Two exposed strand edges pose a double chemical problem: a binder must supply backbone hydrogen bonds in the right register while covering the largely hydrophobic surface around them. That was the site offered by this target, a CASTOR ACT domain-containing protein from Clostridia. All structures and outcomes here were computed, and none was confirmed by experiment.

Target sequence: MVLEWLDGEFAVAKWTRDRKIEELGCFSFWSRTDQELSLVCPKDCLPEDAEKQEGGWAGFRVVGQMDFTLVGILAKISGSLAEKKISIFAISTFDTDYVFIKENDANAAQKALESMDFDFIKK

Starting binder, a 76-residue minibinder: SHIVEFMFNGVYFIIEIDKDGNARILEAKDKNGEPLDAEIESEEANGFLFVTNYATLRDGSEFRLVVLFRDWPKFQ

Predicted complex (target, then binder):
């Protein structure tokens, strides 16, 4: 399986107060659970009213057609990185899987996944 | 049970996850606020609960989004 690093820096934003989820016109994933709203998006798309924000996230995607269950690929990636105690945020769509990690973990993540028969291409 | 609200690419969901990890859709809408036909399934693996959300968009295309919940045994 081939993986590709996404261009650009991503960020995570968080709110604890009541705040509407809104479409940003860019890659964005909003999630709200018990007491927290979070957003993952390109750093340039961050709303200015975030209560907390953390830049320095990198993303990668699965390249090519998905010929088997999407959960199976995502489970293999997430399990490998969890073993190395690398925090991830993952989104799986019809077209491909996206995985986000802290930039400081990128080299360790790439090494771990390459040992699991994944190959990274640049760009 | 827990209520989770999320949105990706303008497709919006509210779901409910019970103490056993079973998920159901409470609401699914497209970017125009129009209701979508949607399905959901869940699967536990590697300490995560994988919740897969399916919807058919107005143009006939299919939307799929998997959301991962870590520390699943504690999500009760």

The binder's first strand paired with target W30 and R32, and its sixth with target S92 and F94. Its fifth strand leaned on the target helix around L74. Edited positions belong to the binder, and each variant was compared with the parent sequence, the best design up to that point.

R64H changed a sixth-strand arginine that rested against target L70 and F94 and shared a backbone hydrogen bond with F94. Carrying it, the binder was about unchanged in predicted binding, and the parent sequence stayed. Histidine kept all these contacts, suggesting that they did not need arginine's charge.

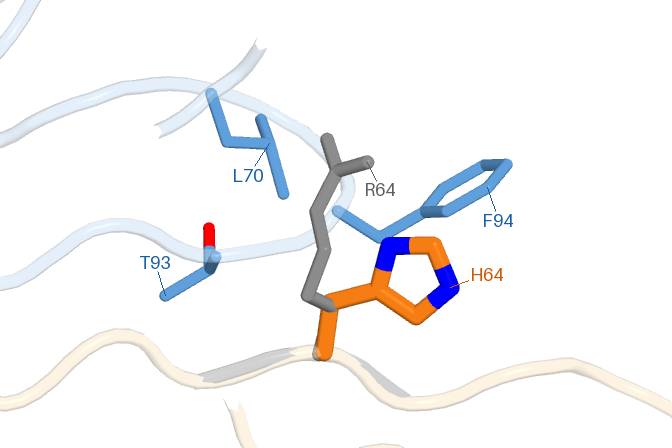
R64H beside target L70, T93 and F94, with the old side chain in gray, the new one in orange and target residues in blue. Here and below, any dashes link polar atoms that lie close in one sampled model; the text counts only contacts that most of the models share.

I40A trimmed a fourth-strand isoleucine that had no lasting contact with the target. When the edit was made, predicted binding stayed put, and I40 was retained. Alanine was just as uninvolved in the interface.

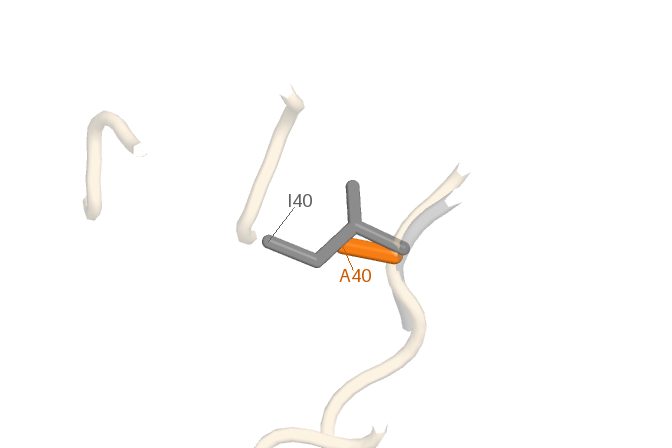
I40A, with no target residue near enough to draw.

F6N replaced a first-strand phenylalanine lying against target F29 and S31. The prediction flagged an affinity gain, and the edit entered the parent sequence. Asparagine still touched F29 and now hydrogen bonded to S31, so a small amide probably suited that hydroxyl better than a nonpolar ring did. Elsewhere, binder Y12 reached target I21 and binder F48 reached target I88, while binder M7 and R64 lost target E22 and L70, respectively.

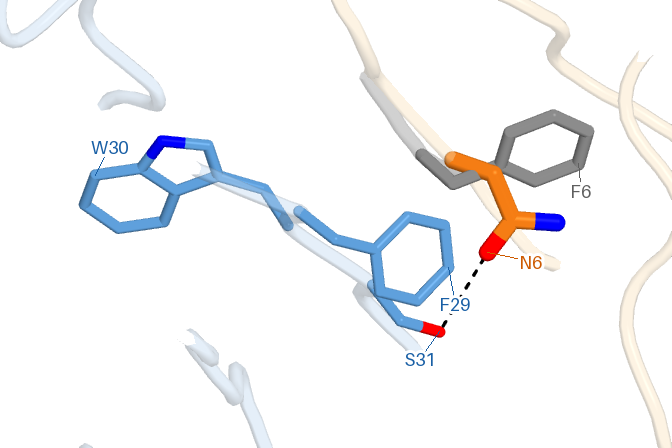
F6N with target F29, W30 and S31.

M7Y altered the neighboring methionine, which touched target I21 and W30 and paired with the W30 backbone. There was reason to expect stronger binding, and this edit was carried forward too. Tyrosine preserved those interactions and added packing and a hydrogen bond with target E23, while binder R64 regained target L70. A ring tipped with a hydroxyl plausibly fits a spot where hydrophobic surface meets a carboxylate.

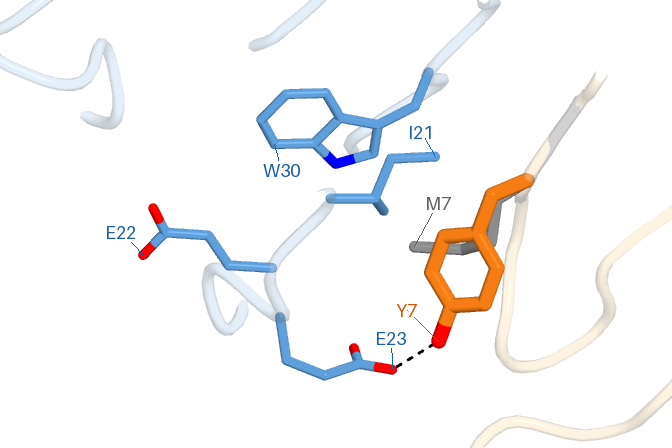
M7Y among target I21, E22, E23 and W30.

Y12I swapped out the second-strand tyrosine resting on target I21. Predicted affinity worsened, so Y12 remained. Isoleucine made no persistent contact with the target, probably because the shorter side chain could not span the gap.

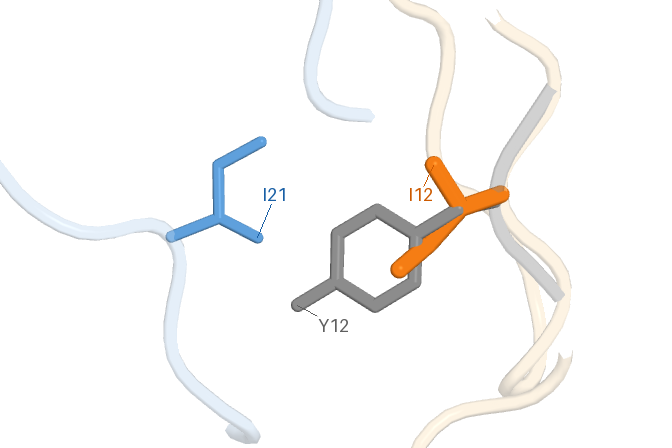
Y12I and target I21.

F50W enlarged a fifth-strand ring that sat on target V71, L74 and A75. Upon this edit, the complex was predicted to form less readily, and the parent sequence kept F50. Tryptophan touched the same residues, but binder L68 lost its contact with target A90. The extra bulk may have disturbed the packing nearby.

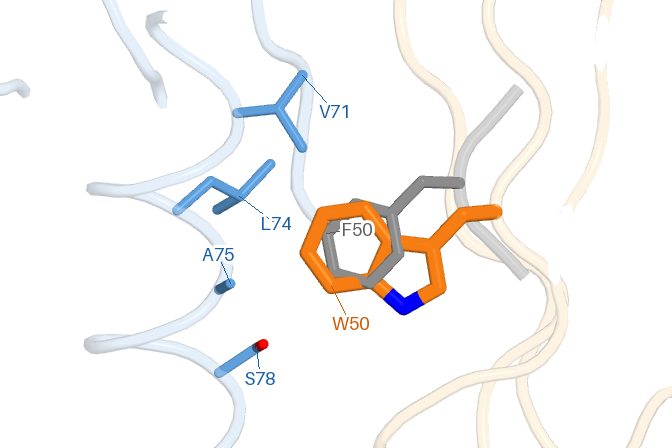
F50W against target V71, L74, A75 and S78.

L68M changed a sixth-strand leucine in contact with target L74 and A90. With methionine there, the binder was essentially unchanged in modelled binding, and the edit was not kept. The flexible side chain left L74 and lay against target I88, F89 and A90. Binder F48 lost target I88 and binder E43 picked up target V71, so the gains and losses may have balanced out.

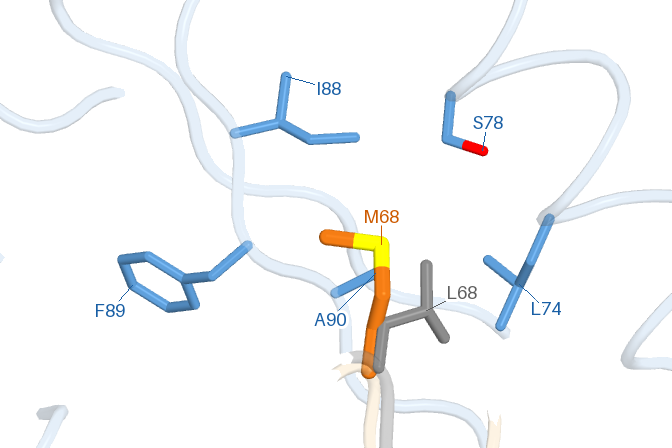
L68M with target L74, S78, I88, F89 and A90.

E62Q removed the charge from a sixth-strand glutamate lying against target F94. With that edit made, computed binding held level, and the parent sequence stood. Glutamine met F94 as well, which suggests that the charge contributed little.

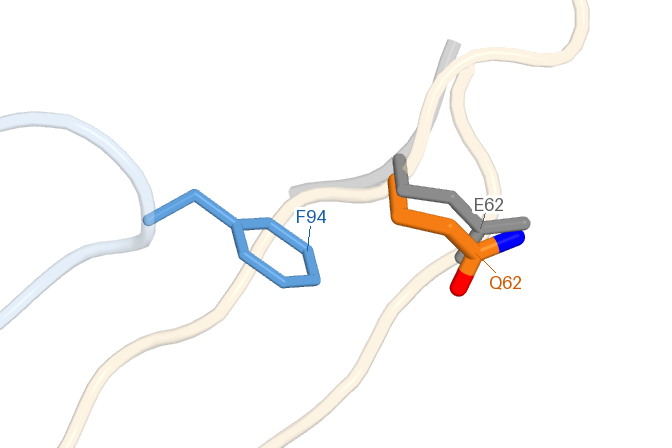
E62Q next to target F94.

E5R+L68V reversed a charge on the first strand and shortened a side chain on the sixth. E5 had touched target I21 and held target R32 through both a backbone hydrogen bond and a salt bridge, while L68 had packed against target L74 and A90. The prediction flagged a large affinity loss, and the pair was dropped. The binder could no longer be placed reliably on the target, leaving no contacts to interpret. Repulsion between the new arginine and R32 is a plausible cause, though L68V may have contributed.

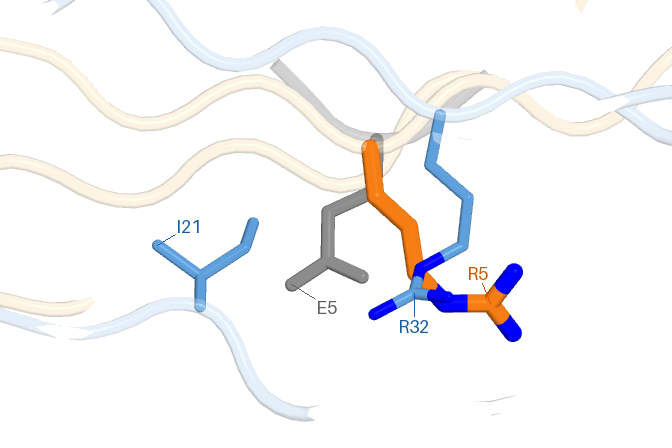
The E5R edit with target I21 and R32.

E62L put a hydrophobic residue in place of the glutamate beside target F94. Binding was expected to be neither stronger nor weaker, and E62 stayed. Leucine only grazed the ring. With glutamate, glutamine and leucine faring alike, this position appeared to be peripheral.

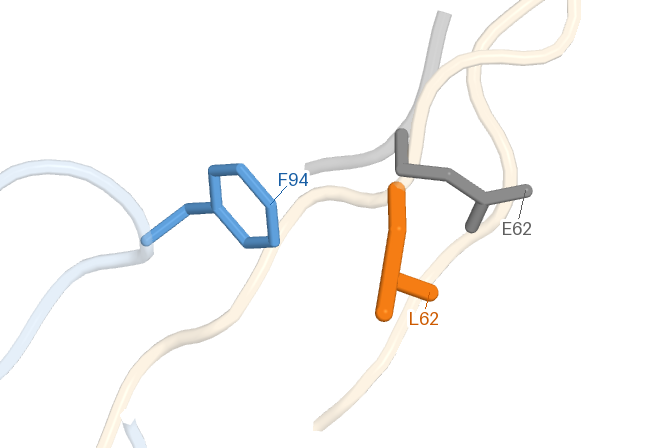
E62L alongside target F94.

H2K+V66T combined edits on the first and sixth strands. H2 had no regular partner on the target, whereas V66 touched target L74 and S92 and paired with the S92 backbone. Predicted affinity improved, and both edits joined the parent sequence. Lysine just brushed target D34, and threonine kept both interactions with S92 while giving up L74. Lysine may have been drawn to the acidic D34, and threonine offers a strand-friendly shape with some polarity beside a serine. Neither edit was tried alone, so the credit cannot be assigned.

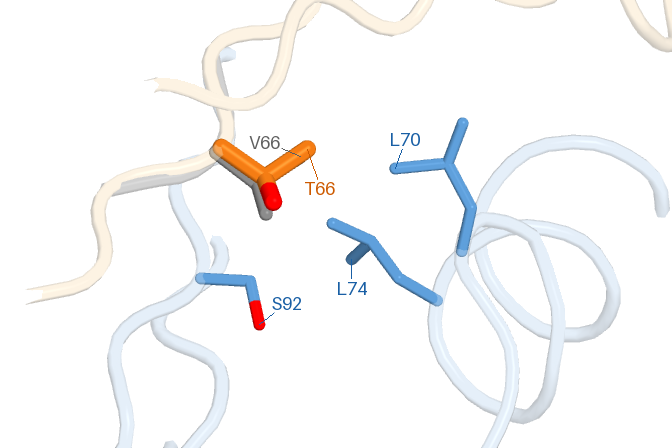
The V66T edit with target L70, L74 and S92.

F63M+L68V changed two sixth-strand residues: F63, which only skimmed target F94, and L68, which lay against target L74 and A90. Upon these edits, the modelled complex formed less readily, and neither was adopted. Methionine skimmed F94 in turn, while valine kept A90 but lost L74. Binder F48 gained target A82, and binder N46 lost target G79. Valine may have been too short to fill the space, although F63M could share responsibility.

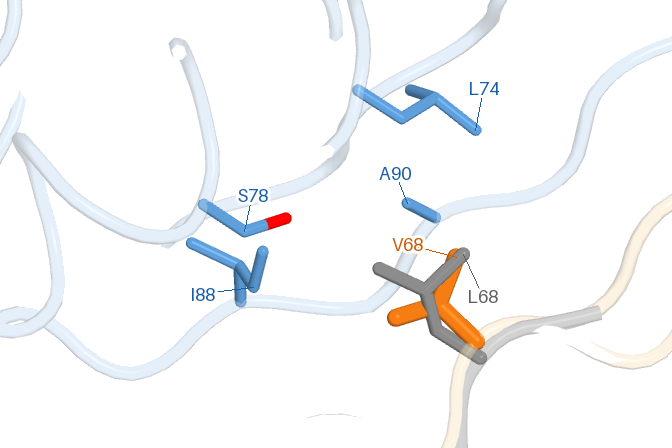
The L68V edit among target L74, S78, I88 and A90.

V4A+E5Q altered adjacent first-strand residues. V4 had rested on target T33, and E5 had supplied the I21 contact and the backbone bond and salt bridge to target R32. Carrying both edits, the binder was severely impaired in predicted binding, and the parent sequence stayed. Alanine left T33 and scarcely reached R32. Glutamine kept the backbone pairing and hydrogen bonded to R32, but the salt bridge and I21 contact were gone. A neutral amide was probably a poor substitute for the carboxylate, though the lost valine packing may also have mattered.

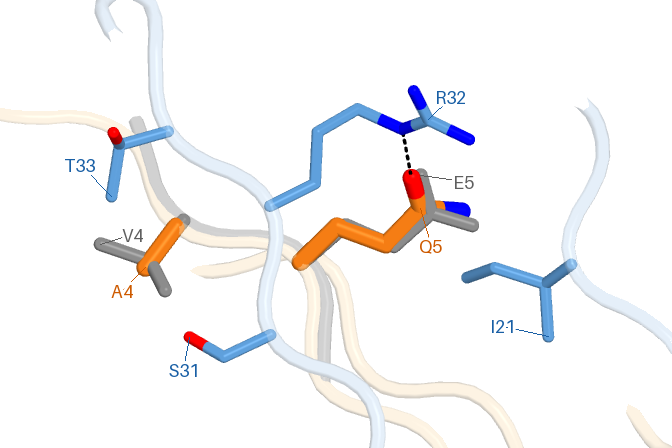
V4A+E5Q with target I21, S31, R32 and T33.

I25M changed a third-strand isoleucine with no sustained target contact. When it was made, predicted binding barely moved, and the edit was left behind. Methionine also stayed off the interface. Binder F48 gained target A82 and binder R64 lost a hydrogen bond to the target T93 backbone, with no evident net effect.

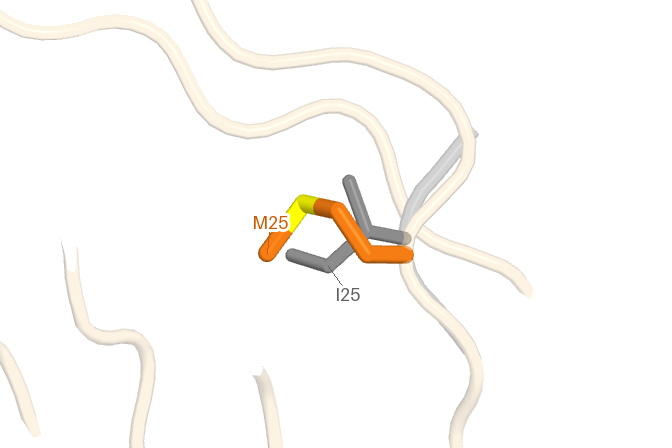
I25M, with no target residue within drawing range.

E5P put proline in place of the glutamate that touched target I21 and gripped target R32 by backbone and side chain. The prediction flagged a steep affinity loss, and E5 was kept. No dependable bound arrangement emerged. Proline has neither a negative charge nor a backbone NH, and it distorts strands, so it probably undermined the salt bridge and the strand pairing together.

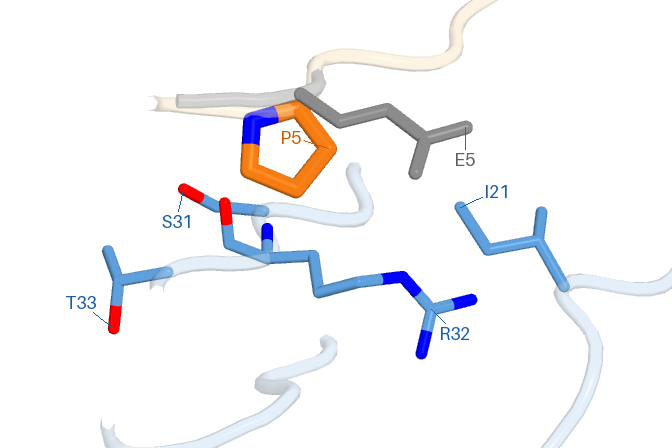
E5P laid onto the earlier design's pose, with target I21, S31, R32 and T33.

F8S+T52Y removed one aromatic ring and introduced another. F8, on the first strand, had nestled among target F27, S28, F29, I91 and T93, while T52, on the fifth, had no stable contact. There was reason to expect much weaker binding, and the pair was discarded. Serine touched F29 and hydrogen bonded to the S28 backbone but abandoned the rest of that patch. Tyrosine reached target V71 as binder F50 lost it, and binder E62 and R64 came off target F94. A few new contacts, including a hydrogen bond from binder N46 to target S78, did not compensate. Removing F8's broad packing is the likeliest explanation, but crowding by tyrosine cannot be excluded.

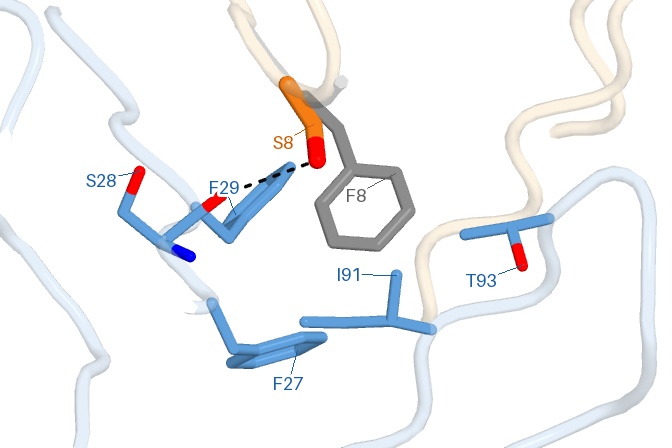
The F8S edit with target F27, S28, F29, I91 and T93.

Y7L+N46Y changed the tyrosine that lay across target I21, E23 and W30 and hydrogen bonded to E23, along with a loop asparagine that bonded to the target A75 backbone and touched G79. Predicted affinity worsened sharply, and the parent sequence stood. Leucine kept I21 and W30 and touched E22 but lost E23, while the new tyrosine rested on A75 and G79 without a hydrogen bond. Binder Y12 and F50 also lost target I21 and V71, respectively, though binder E5 and R64 gained contacts. Giving up both hydrogen bonds probably hurt, but the two edits' shares are unknown.

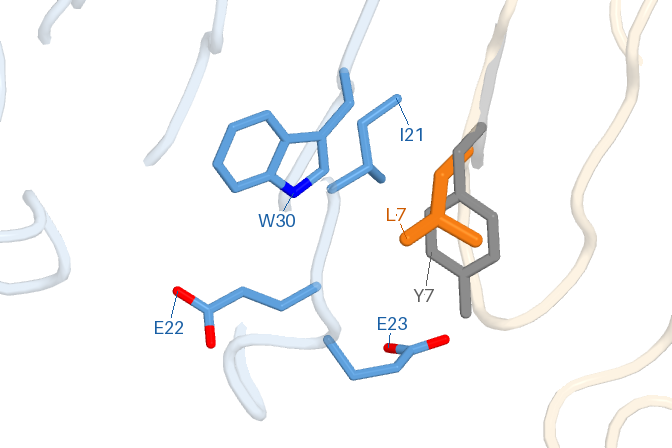
The Y7L edit with target I21, E22, E23 and W30.

The best design overall carried H2K+F6N+M7Y+V66T. It was predicted to bind far better than the starting binder, with a confidently modelled interface.

Final sequence: SKIVENYFNGVYFIIEIDKDGNARILEAKDKNGEPLDAEIESEEANGFLFVTNYATLRDGSEFRLTVLFRDWPKFQ

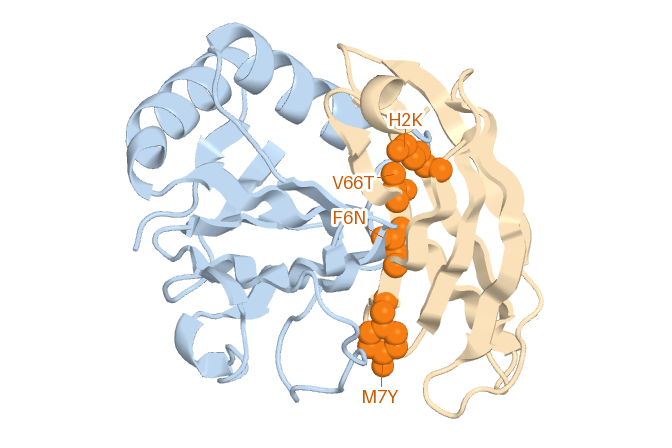
The final complex, with the target in pale blue, the binder in pale orange and side chains that differ from the start as orange spheres.

For this target, the predictions favored a binder that paired with both strand edges, using positions 5 and 7 against target R32 and W30, and position 66 against target S92. On the first strand they favored glutamate at 5 for target R32, asparagine at 6 for target S31, and tyrosine at 7 for target I21, W30 and E23. Tyrosine at 12 helped cover target I21, and phenylalanine suited position 50 against the helix. Leucine or methionine served at 68.

Evidence from paired edits was less direct, but it supported valine at 4, phenylalanine at 8 in the patch around target F29 and I91, asparagine at 46, and lysine at 2 together with threonine at 66. Positions 25, 40, 62 and 64 tolerated the substitutions tried. The predictions argued against proline at 5, isoleucine at 12 and tryptophan at 50, and, more tentatively, against removing the negative charge at 5 or shrinking the side chains at 7, 8 and 68.